The site on this Lactobacillus bacteriocin immunity protein poses a mixed chemical problem: a largely helical surface carries exposed aliphatic side chains bordered by both acids and bases. A binder has to cover the greasy patch while leaving those charges paired or solvated.

Target sequence: MFFNKKENEAEEAFKKQLETVANDPAVKANAALSNLIEAAVKKVEKSESIRSIASNLDTQLRSNFAENELPKAVISLQLDLARYSAVGANGVVLK

Starting nanobody: QVQLQESGGGLVQAGGSLRLSCAASGNISSFYLMGWYRQAPGKEREFVAAIFRGGSTYYADSVKGRFTISRDNAKNTVYLQMNSLKPEDTAVYYCASGGSGYWGQGTQVTVSS

Predicted starting complex, target first:
């Protein structure tokens, strides 16, 4: 039986990334945006699928905000979410 | 699925310019977001620039005013024009897409003093 070290590292890295985005001043100033990011943090803490969390968060960001409403911290995250939703944990740890 | 191929890297003197290209095998207009990351040896990957399907652009503070991201939908290509290059810009540059993405091998940019 092999223990999946990549999955554990990916969850920790993704949670840290989301927390960094949540602490960005422009994100904190927007309650709807902050709530979406914090909800994703909680899903990582519950060990929900990284692929599923990334896909859902990306969809919610695109559905709730226009392009010009998003801070740079969120734009960087959105590029990563596309990769995470396609390849899961490997997308996170290949940084 | 989309495949992305970066090109246009090389060695350039500080103050010089380079233009990177990211050729996509799929239609880039179907992606809501395209962008560039870079990674220097021993450092974490860093966001550089992004462009939305609607045309809005975003830049890391370290490159704002010097780099310009653009796209040509007819050529299925995203560009990064890099002006006033500094040794600190030395890195492997990677293209990425929103919606579905792969990382290519990257293209090396080396800026000498």
């Amino acid at each position: 039986m092999f223990f999946n070290k990549k999955e554990n590292e990916a969850e920790e890295a993704f949670k840290k990334q989301l927390e960094t985005v949540a602490n960005d001043p422009a994100v904190k100033a927007n309650a709807a945006l902050s709530n979406l990011i914090e909800a994703a943090v909680k899903k990582v803490e519950k060990s929900e699928s990284i692929r599923s969390i990334a896909s859902n968060l990306d969809t919610q960001l695109r559905s709730n905000f226009a392009e010009n409403e998003l801070p740079k911290a969120v734009i960087s995250l959105q590029l990563d979410l596309a990769r995470y939703s396609a390849v899961g944990a490997n997308g996170v740890v290949l940084k | 699925q989309v495949q992305l191929q970066e090109s246009g890297g090389g060695l350039v003197q500080a103050g010089g310019s380079l233009r990177l290209s990211c050729a996509a095998s799929g239609n880039i207009s179907s992606f809501y977001l395209m962008g560039w990351y870079r990674q220097a040896p021993g450092k974490e990957r860093e966001f550089v620039a992004a462009i939305f399907r609607g045309g809005s652009t975003y830049y890391a503070d370290s490159v704002k005013g010097r780099f310009t991201i653009s796209r040509d939908n007819a050529k299925n290509t995203v560009y990064l024009q890099m002006n006033s290059l500094k040794p600190e810009d030395t890195a492997v540059y990677y293209c990425a897409s929103g919606g579905s993405g792969y990382w290519g091998q990257g293209t090396q940019v080396t800026v000498s003093s």

Structures and outcomes alike are computed here, and nothing has been measured. Numbering runs sequentially along each chain rather than by antibody convention.

At the start, the binder's Leu33, Phe47, Phe52 and Tyr58 cover the patch around target Ile75 and Leu79. Its framework residues Arg45 and Asp61 form salt bridges with target Asp80 and Lys72, respectively. All substitutions are in the binder.

## Variant 1

Given Y58V and G98L, the variant is expected to bind far less well than the start. Binder Tyr58 had hydrogen-bonded to the backbone of target Glu67 and lain against Lys72 and Ile75, while binder Gly98 grazed target Leu79 and Ala82. Leucine may crowd that helix, but no reliable pose emerges.

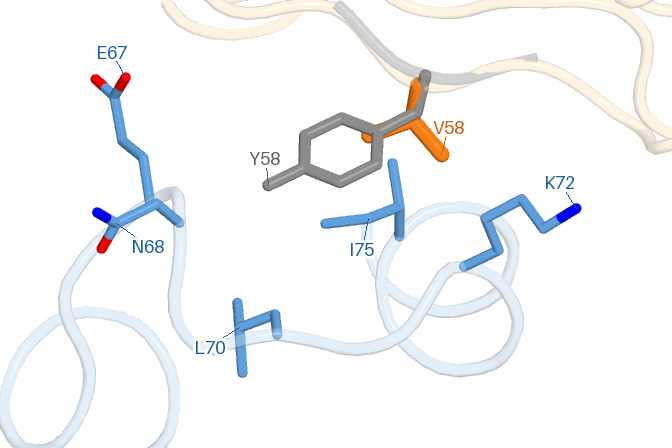
Y58V overlaid on the earlier pose near target Glu67, Lys72 and Ile75, with the old side chain gray, the new orange and target residues blue. Each close-up shows one of several predicted models, with close polar atoms joined by dashes; the text follows the consensus of the predictions, so the two can differ.

## Variant 2

With L33I, G54L, Y59L and G99H, the binder's hold is predicted to loosen. Its Ile33 keeps target Gln78 and Leu79 but loses Ile75, and its His99 finds no steady partner. The backbone hydrogen bonds from positions 54 and 59 to target Glu67 and Lys72 disappear, as do binder Arg45's salt bridge and binder Tyr32's hydrogen bond to target Asp58.

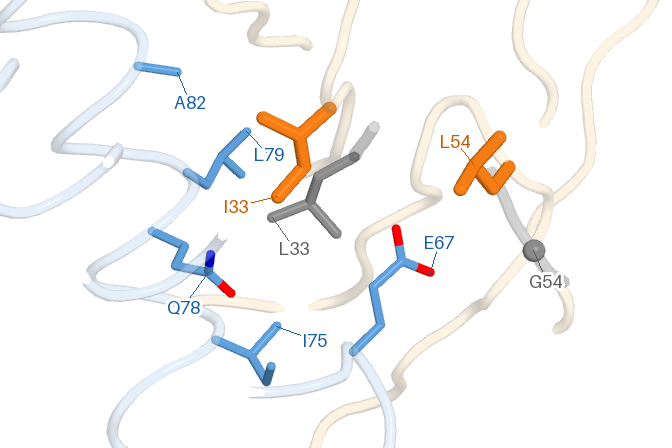
L33I and G54L with target Glu67, Ile75, Gln78 and Leu79.

## Variant 3

S56A, Y59Q, S97P and G99A are expected to weaken binding greatly. The three small binder residues only skimmed the target, and its Tyr59 bonded through the backbone. Proline might distort CDR3, though the complex is too uncertain to tell.

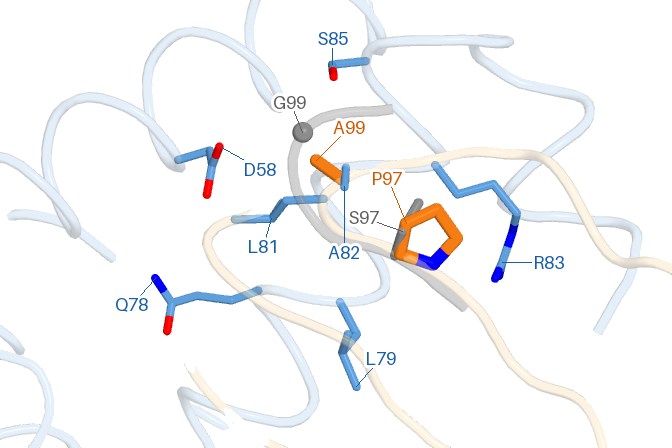
G99A and S97P overlaid on the earlier pose near target Leu79 and Ala82.

## Variant 4

Y32M, F52D, S56T and Y59I are likely to be very detrimental to binding. Binder Tyr32 had rested on target Arg62, and binder Phe52 on target Glu67 and Ile75. The new arrangement is unresolved, but aspartate plausibly sacrifices nonpolar cover while repelling Glu67.

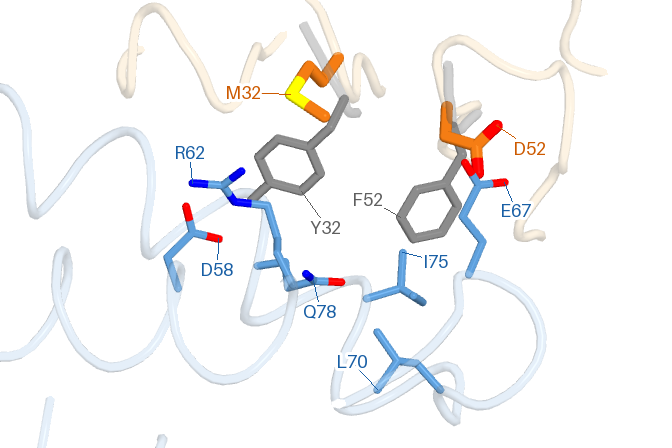
F52D and Y32M overlaid on the earlier pose near target Arg62, Glu67 and Ile75.

## Variant 5

With L33M, Y59Q, G98L and G99I, predicted binding deteriorates. Binder Leu33 had fitted against target Ile75, Gln78 and Leu79. Flexible methionine or a bulkier CDR3 could disturb that fit, but there is no dependable pose to check.

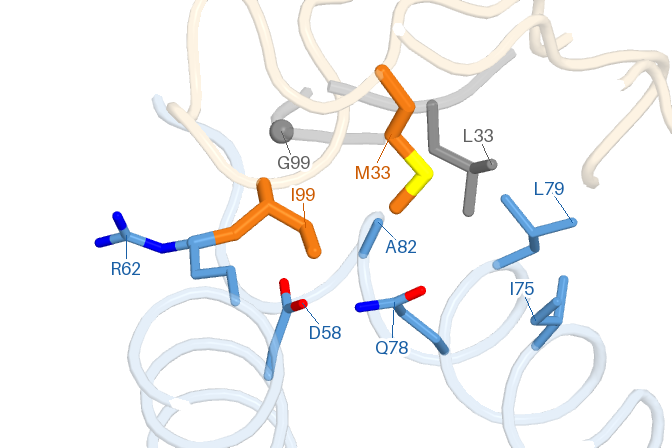
L33M and G99I with target Ile75, Gln78, Leu79 and Ala82.

## Variant 6

Given L33V and Y59L, binding is expected to fall short of the start. Valine may be too short to span the target's Ile75 and Leu79 as leucine does. Its placement is uncertain, however, and the change at binder position 59 could contribute.

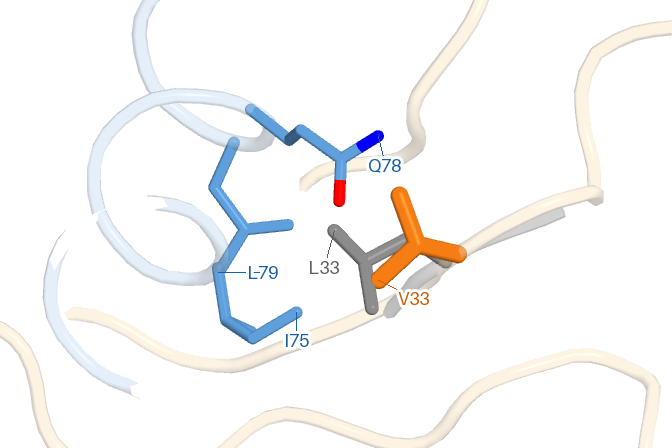
L33V with target Ile75, Gln78 and Leu79.

## Variant 7

With Y32T, G54T, S56T and G101D, the modelled hold loosens. Threonine lacks the reach of binder Tyr32 toward target Asp58 and Arg62, and aspartate replaces a glycine that brushed target Arg83 and Ala86. Without a trustworthy pose, the cause stays open.

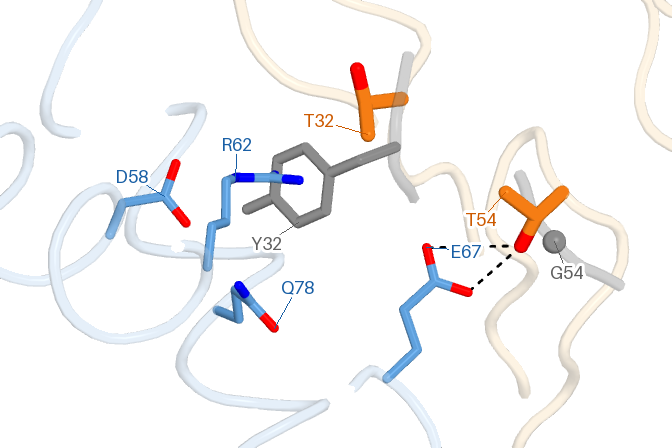
Y32T and G54T with target Asp58, Arg62 and Glu67.

## Variant 8

G54S, S56T, S97G and S100Q are expected to improve binding. Binder Ser54 and Thr56 both hydrogen-bond to target Glu67, where Gly54 had offered a backbone bond and Ser56 only a light touch. Small hydroxyl donors suit a carboxylate, which may explain the gain despite the loss of binder Tyr32's bond to target Asp58.

The binder's Gly97 and Gln100 make only marginal contact, although an effect on loop shape cannot be excluded. All four substitutions carry forward in the best design so far.

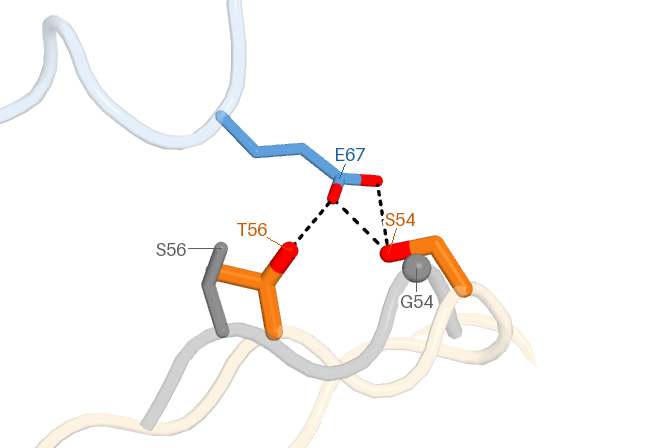
S56T and G54S with target Glu67.

## Variant 9

Y32F, F52E, Y58V and Y102S are likely to harm binding severely relative to the best design so far. Binder Phe52 and Tyr58 both covered target Ile75, and glutamate could now face target Glu67. Repulsion is plausible, though the binder cannot be placed reliably.

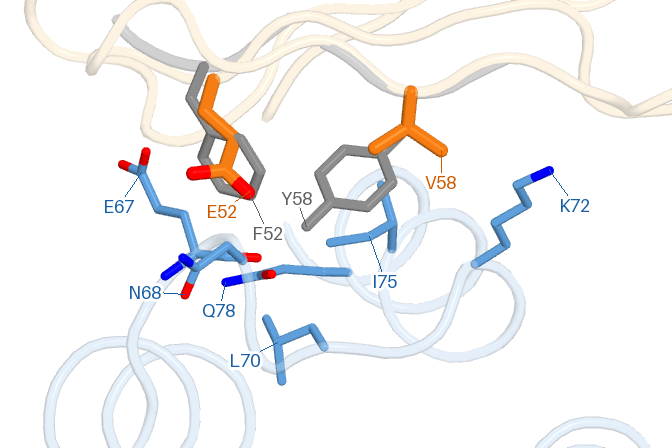
Y58V and F52E overlaid on the earlier pose near target Glu67, Lys72 and Ile75.

## Variant 10

With Y32D, L33F, F52K and Y59E, computed binding deteriorates sharply, and no clear pose remains. Lysine could in principle pair with target Glu67, but it probably replaces a ring against Ile75 poorly. The other substitutions confound that reading.

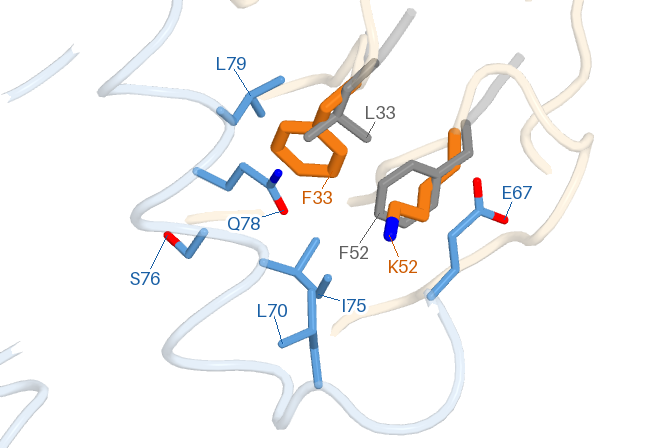
L33F and F52K overlaid on the earlier pose near target Glu67, Ile75 and Leu79.

## Variant 11

Given F52N and Y58Q, binding is expected to fall far short of the best design so far. Both rings against target Ile75 become neutral amides. The geometry is uncertain, but the result suggests that losing nonpolar cover is costly even without adding charge.

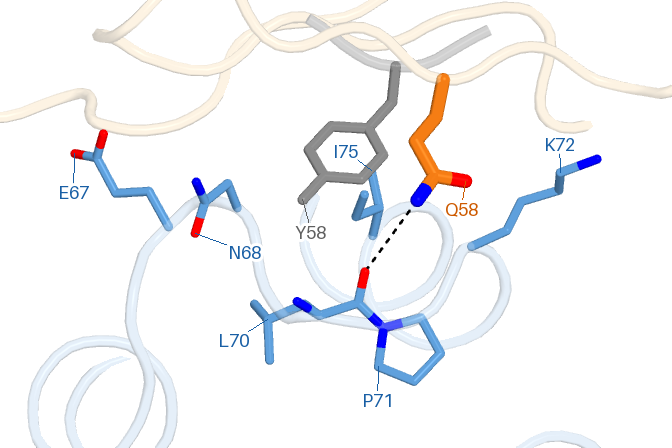
Y58Q with target Glu67, Lys72 and Ile75.

## Variant 12

With L33F and F52E, the hold is predicted to loosen greatly. Phenylalanine may be too bulky where binder Leu33 met target Gln78 and Leu79, and glutamate again brings an acid toward target Glu67. No credible pose distinguishes these explanations.

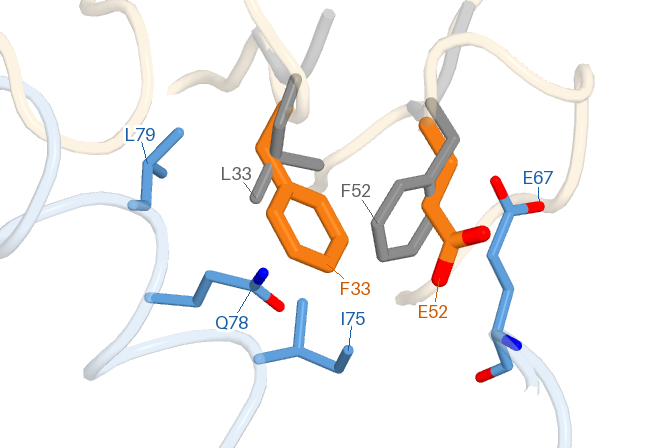
L33F and F52E overlaid on the earlier pose near target Glu67, Gln78 and Leu79.

## Variant 13

T56S, Y58V, G97S and G99F are expected to leave binding about as it is. Binder Ser56 keeps the hydrogen bond to target Glu67. Binder Val58 gives up tyrosine's bond to that residue's backbone but lies against target Lys72 and Ile75, while positions 97 and 99 stay peripheral. Tyr58 thus appears dispensable in this setting. The substitutions are not kept.

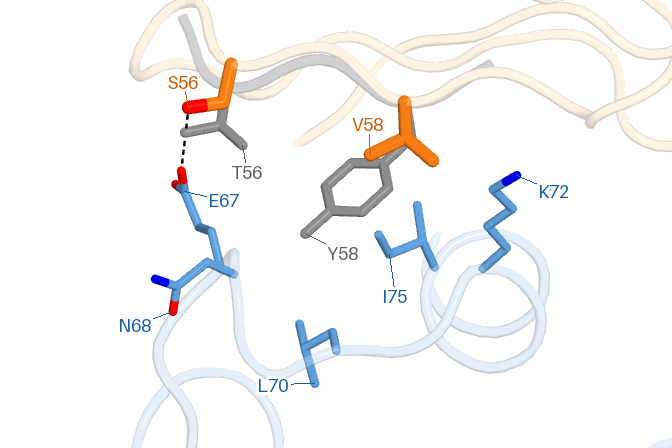
Y58V and T56S with target Glu67, Lys72 and Ile75.

## Variant 14

F52E and Y102S are likely to be strongly detrimental to binding. Binder Tyr102 only grazed target Arg83, so suspicion falls on replacing the ring against target Glu67 and Ile75 with an acid. That remains an inference, since the pose is unsettled.

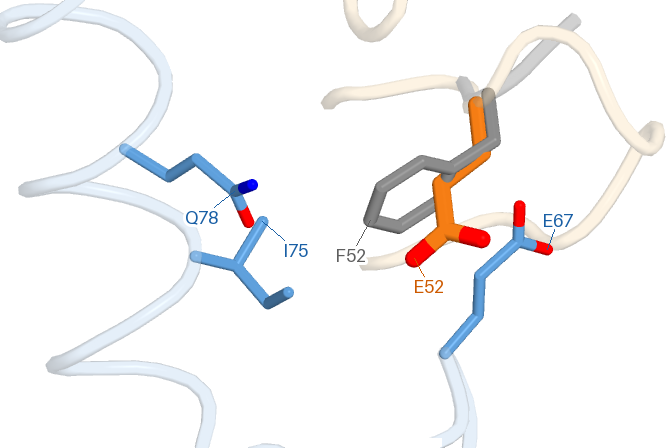
F52E overlaid on the earlier pose near target Glu67, Ile75 and Gln78.

## Variant 15

With T56S and Y58A, predicted binding improves greatly over the best design so far. Binder Ser56 still bonds to target Glu67, while binder Ala58 loses tyrosine's hydrogen bond and scarcely reaches target Ile75. Elsewhere, the binder's Phe52 gains contact with target Leu70, and its Trp103 with target Lys95. Binder Lys64 no longer sits near the like charge of target Lys72, although binder Arg45 again approaches target Arg83.

Removing the large ring may let the binder settle more closely, but neither substitution is tested alone. Both carry forward, restoring the original serine at 56.

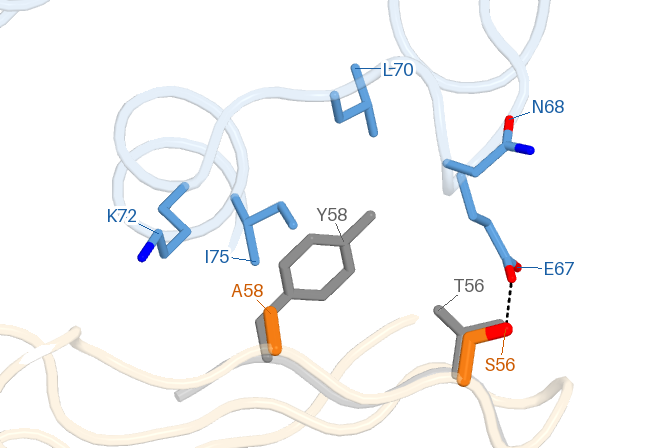
Y58A and T56S with target Glu67, Leu70, Lys72 and Ile75.

## Variant 16

Given F52L and G98L, binding is expected to fall far below this new best. Binder Phe52 had spanned target Glu67, Leu70 and Ile75. Leucine may be too small there, or too large at 98 beside target Ala82; the modelled complex is too doubtful to decide.

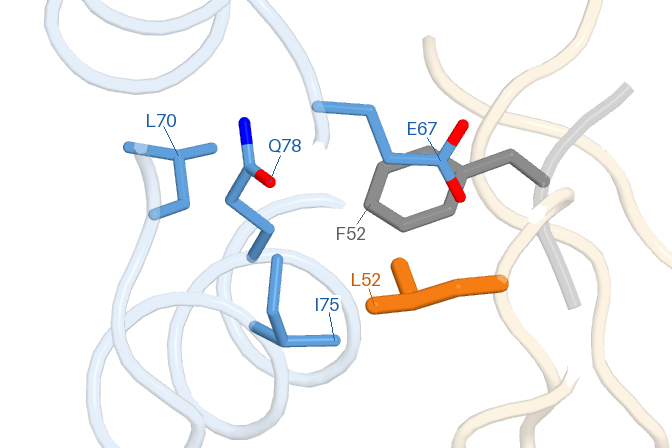
F52L with target Glu67, Leu70 and Ile75.

## Variant 17

With L33F, S56D, A58S and Y59F, the predicted hold loosens drastically, leaving no reliable pose. Aspartate replaces a hydrogen-bond partner of target Glu67 with a like charge, and phenylalanine at 33 may crowd target Ile75, Gln78 and Leu79. Either could contribute.

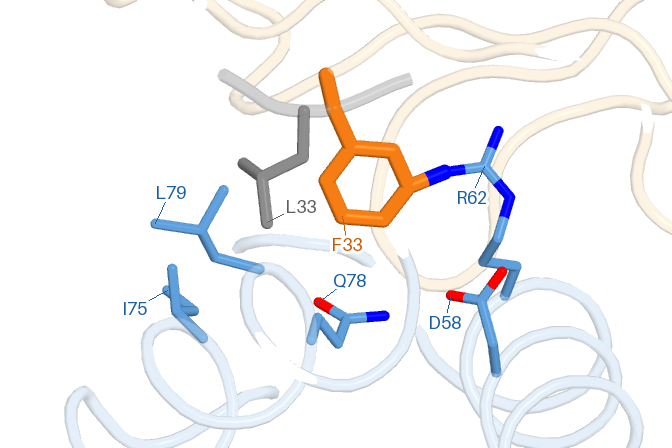
L33F with target Ile75, Gln78 and Leu79.

## Variant 18

L33E and Y59T are expected to weaken binding greatly. The new contacts cannot be trusted, but a carboxylate in the place of binder Leu33 would probably shed water against target Ile75 and Leu79 without a compensating charge. Threonine might also disturb the backbone bond to target Lys72.

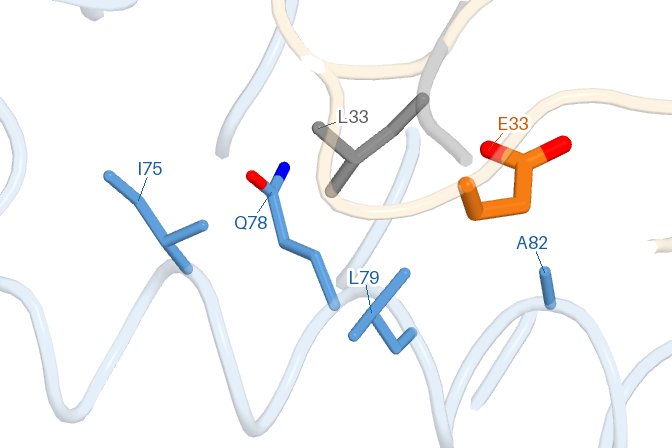
L33E with target Ile75, Gln78 and Leu79.

## What the target asks of a binder

The best design overall is variant 15, predicted to bind far better than the start, from which it differs by G54S, Y58A, S97G and S100Q.

Final sequence: QVQLQESGGGLVQAGGSLRLSCAASGNISSFYLMGWYRQAPGKEREFVAAIFRSGSTAYADSVKGRFTISRDNAKNTVYLQMNSLKPEDTAVYYCAGGGQGYWGQGTQVTVSS

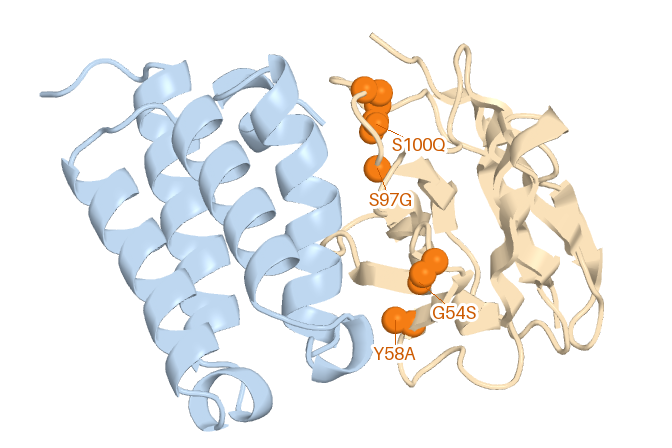
The final complex, with the target pale blue, the binder pale orange and side chains that differ from the start as orange spheres.

The predictions favor a nonpolar center, with binder Leu33, Phe47 and Phe52 covering target Leu70, Ile75 and Leu79. Beside it, they favor small hydroxyl side chains at binder positions 54 and 56 for target Glu67, and alanine at 58.

The unchanged framework supplies much of the rim. Binder Tyr37 and Arg45 engage target Asp80, binder Asp61 pairs with target Lys72, and binder Trp103 lies on target Arg83 and Lys95.

The predictions disfavor acids near target Glu67 and charge on the greasy patch. Every variant that replaces binder Leu33, Phe52 or Tyr59, whose backbone bonds to target Lys72, fares worse. Those substitutions always come with others, so keeping all three residues is prudent, although their individual contributions remain uncertain.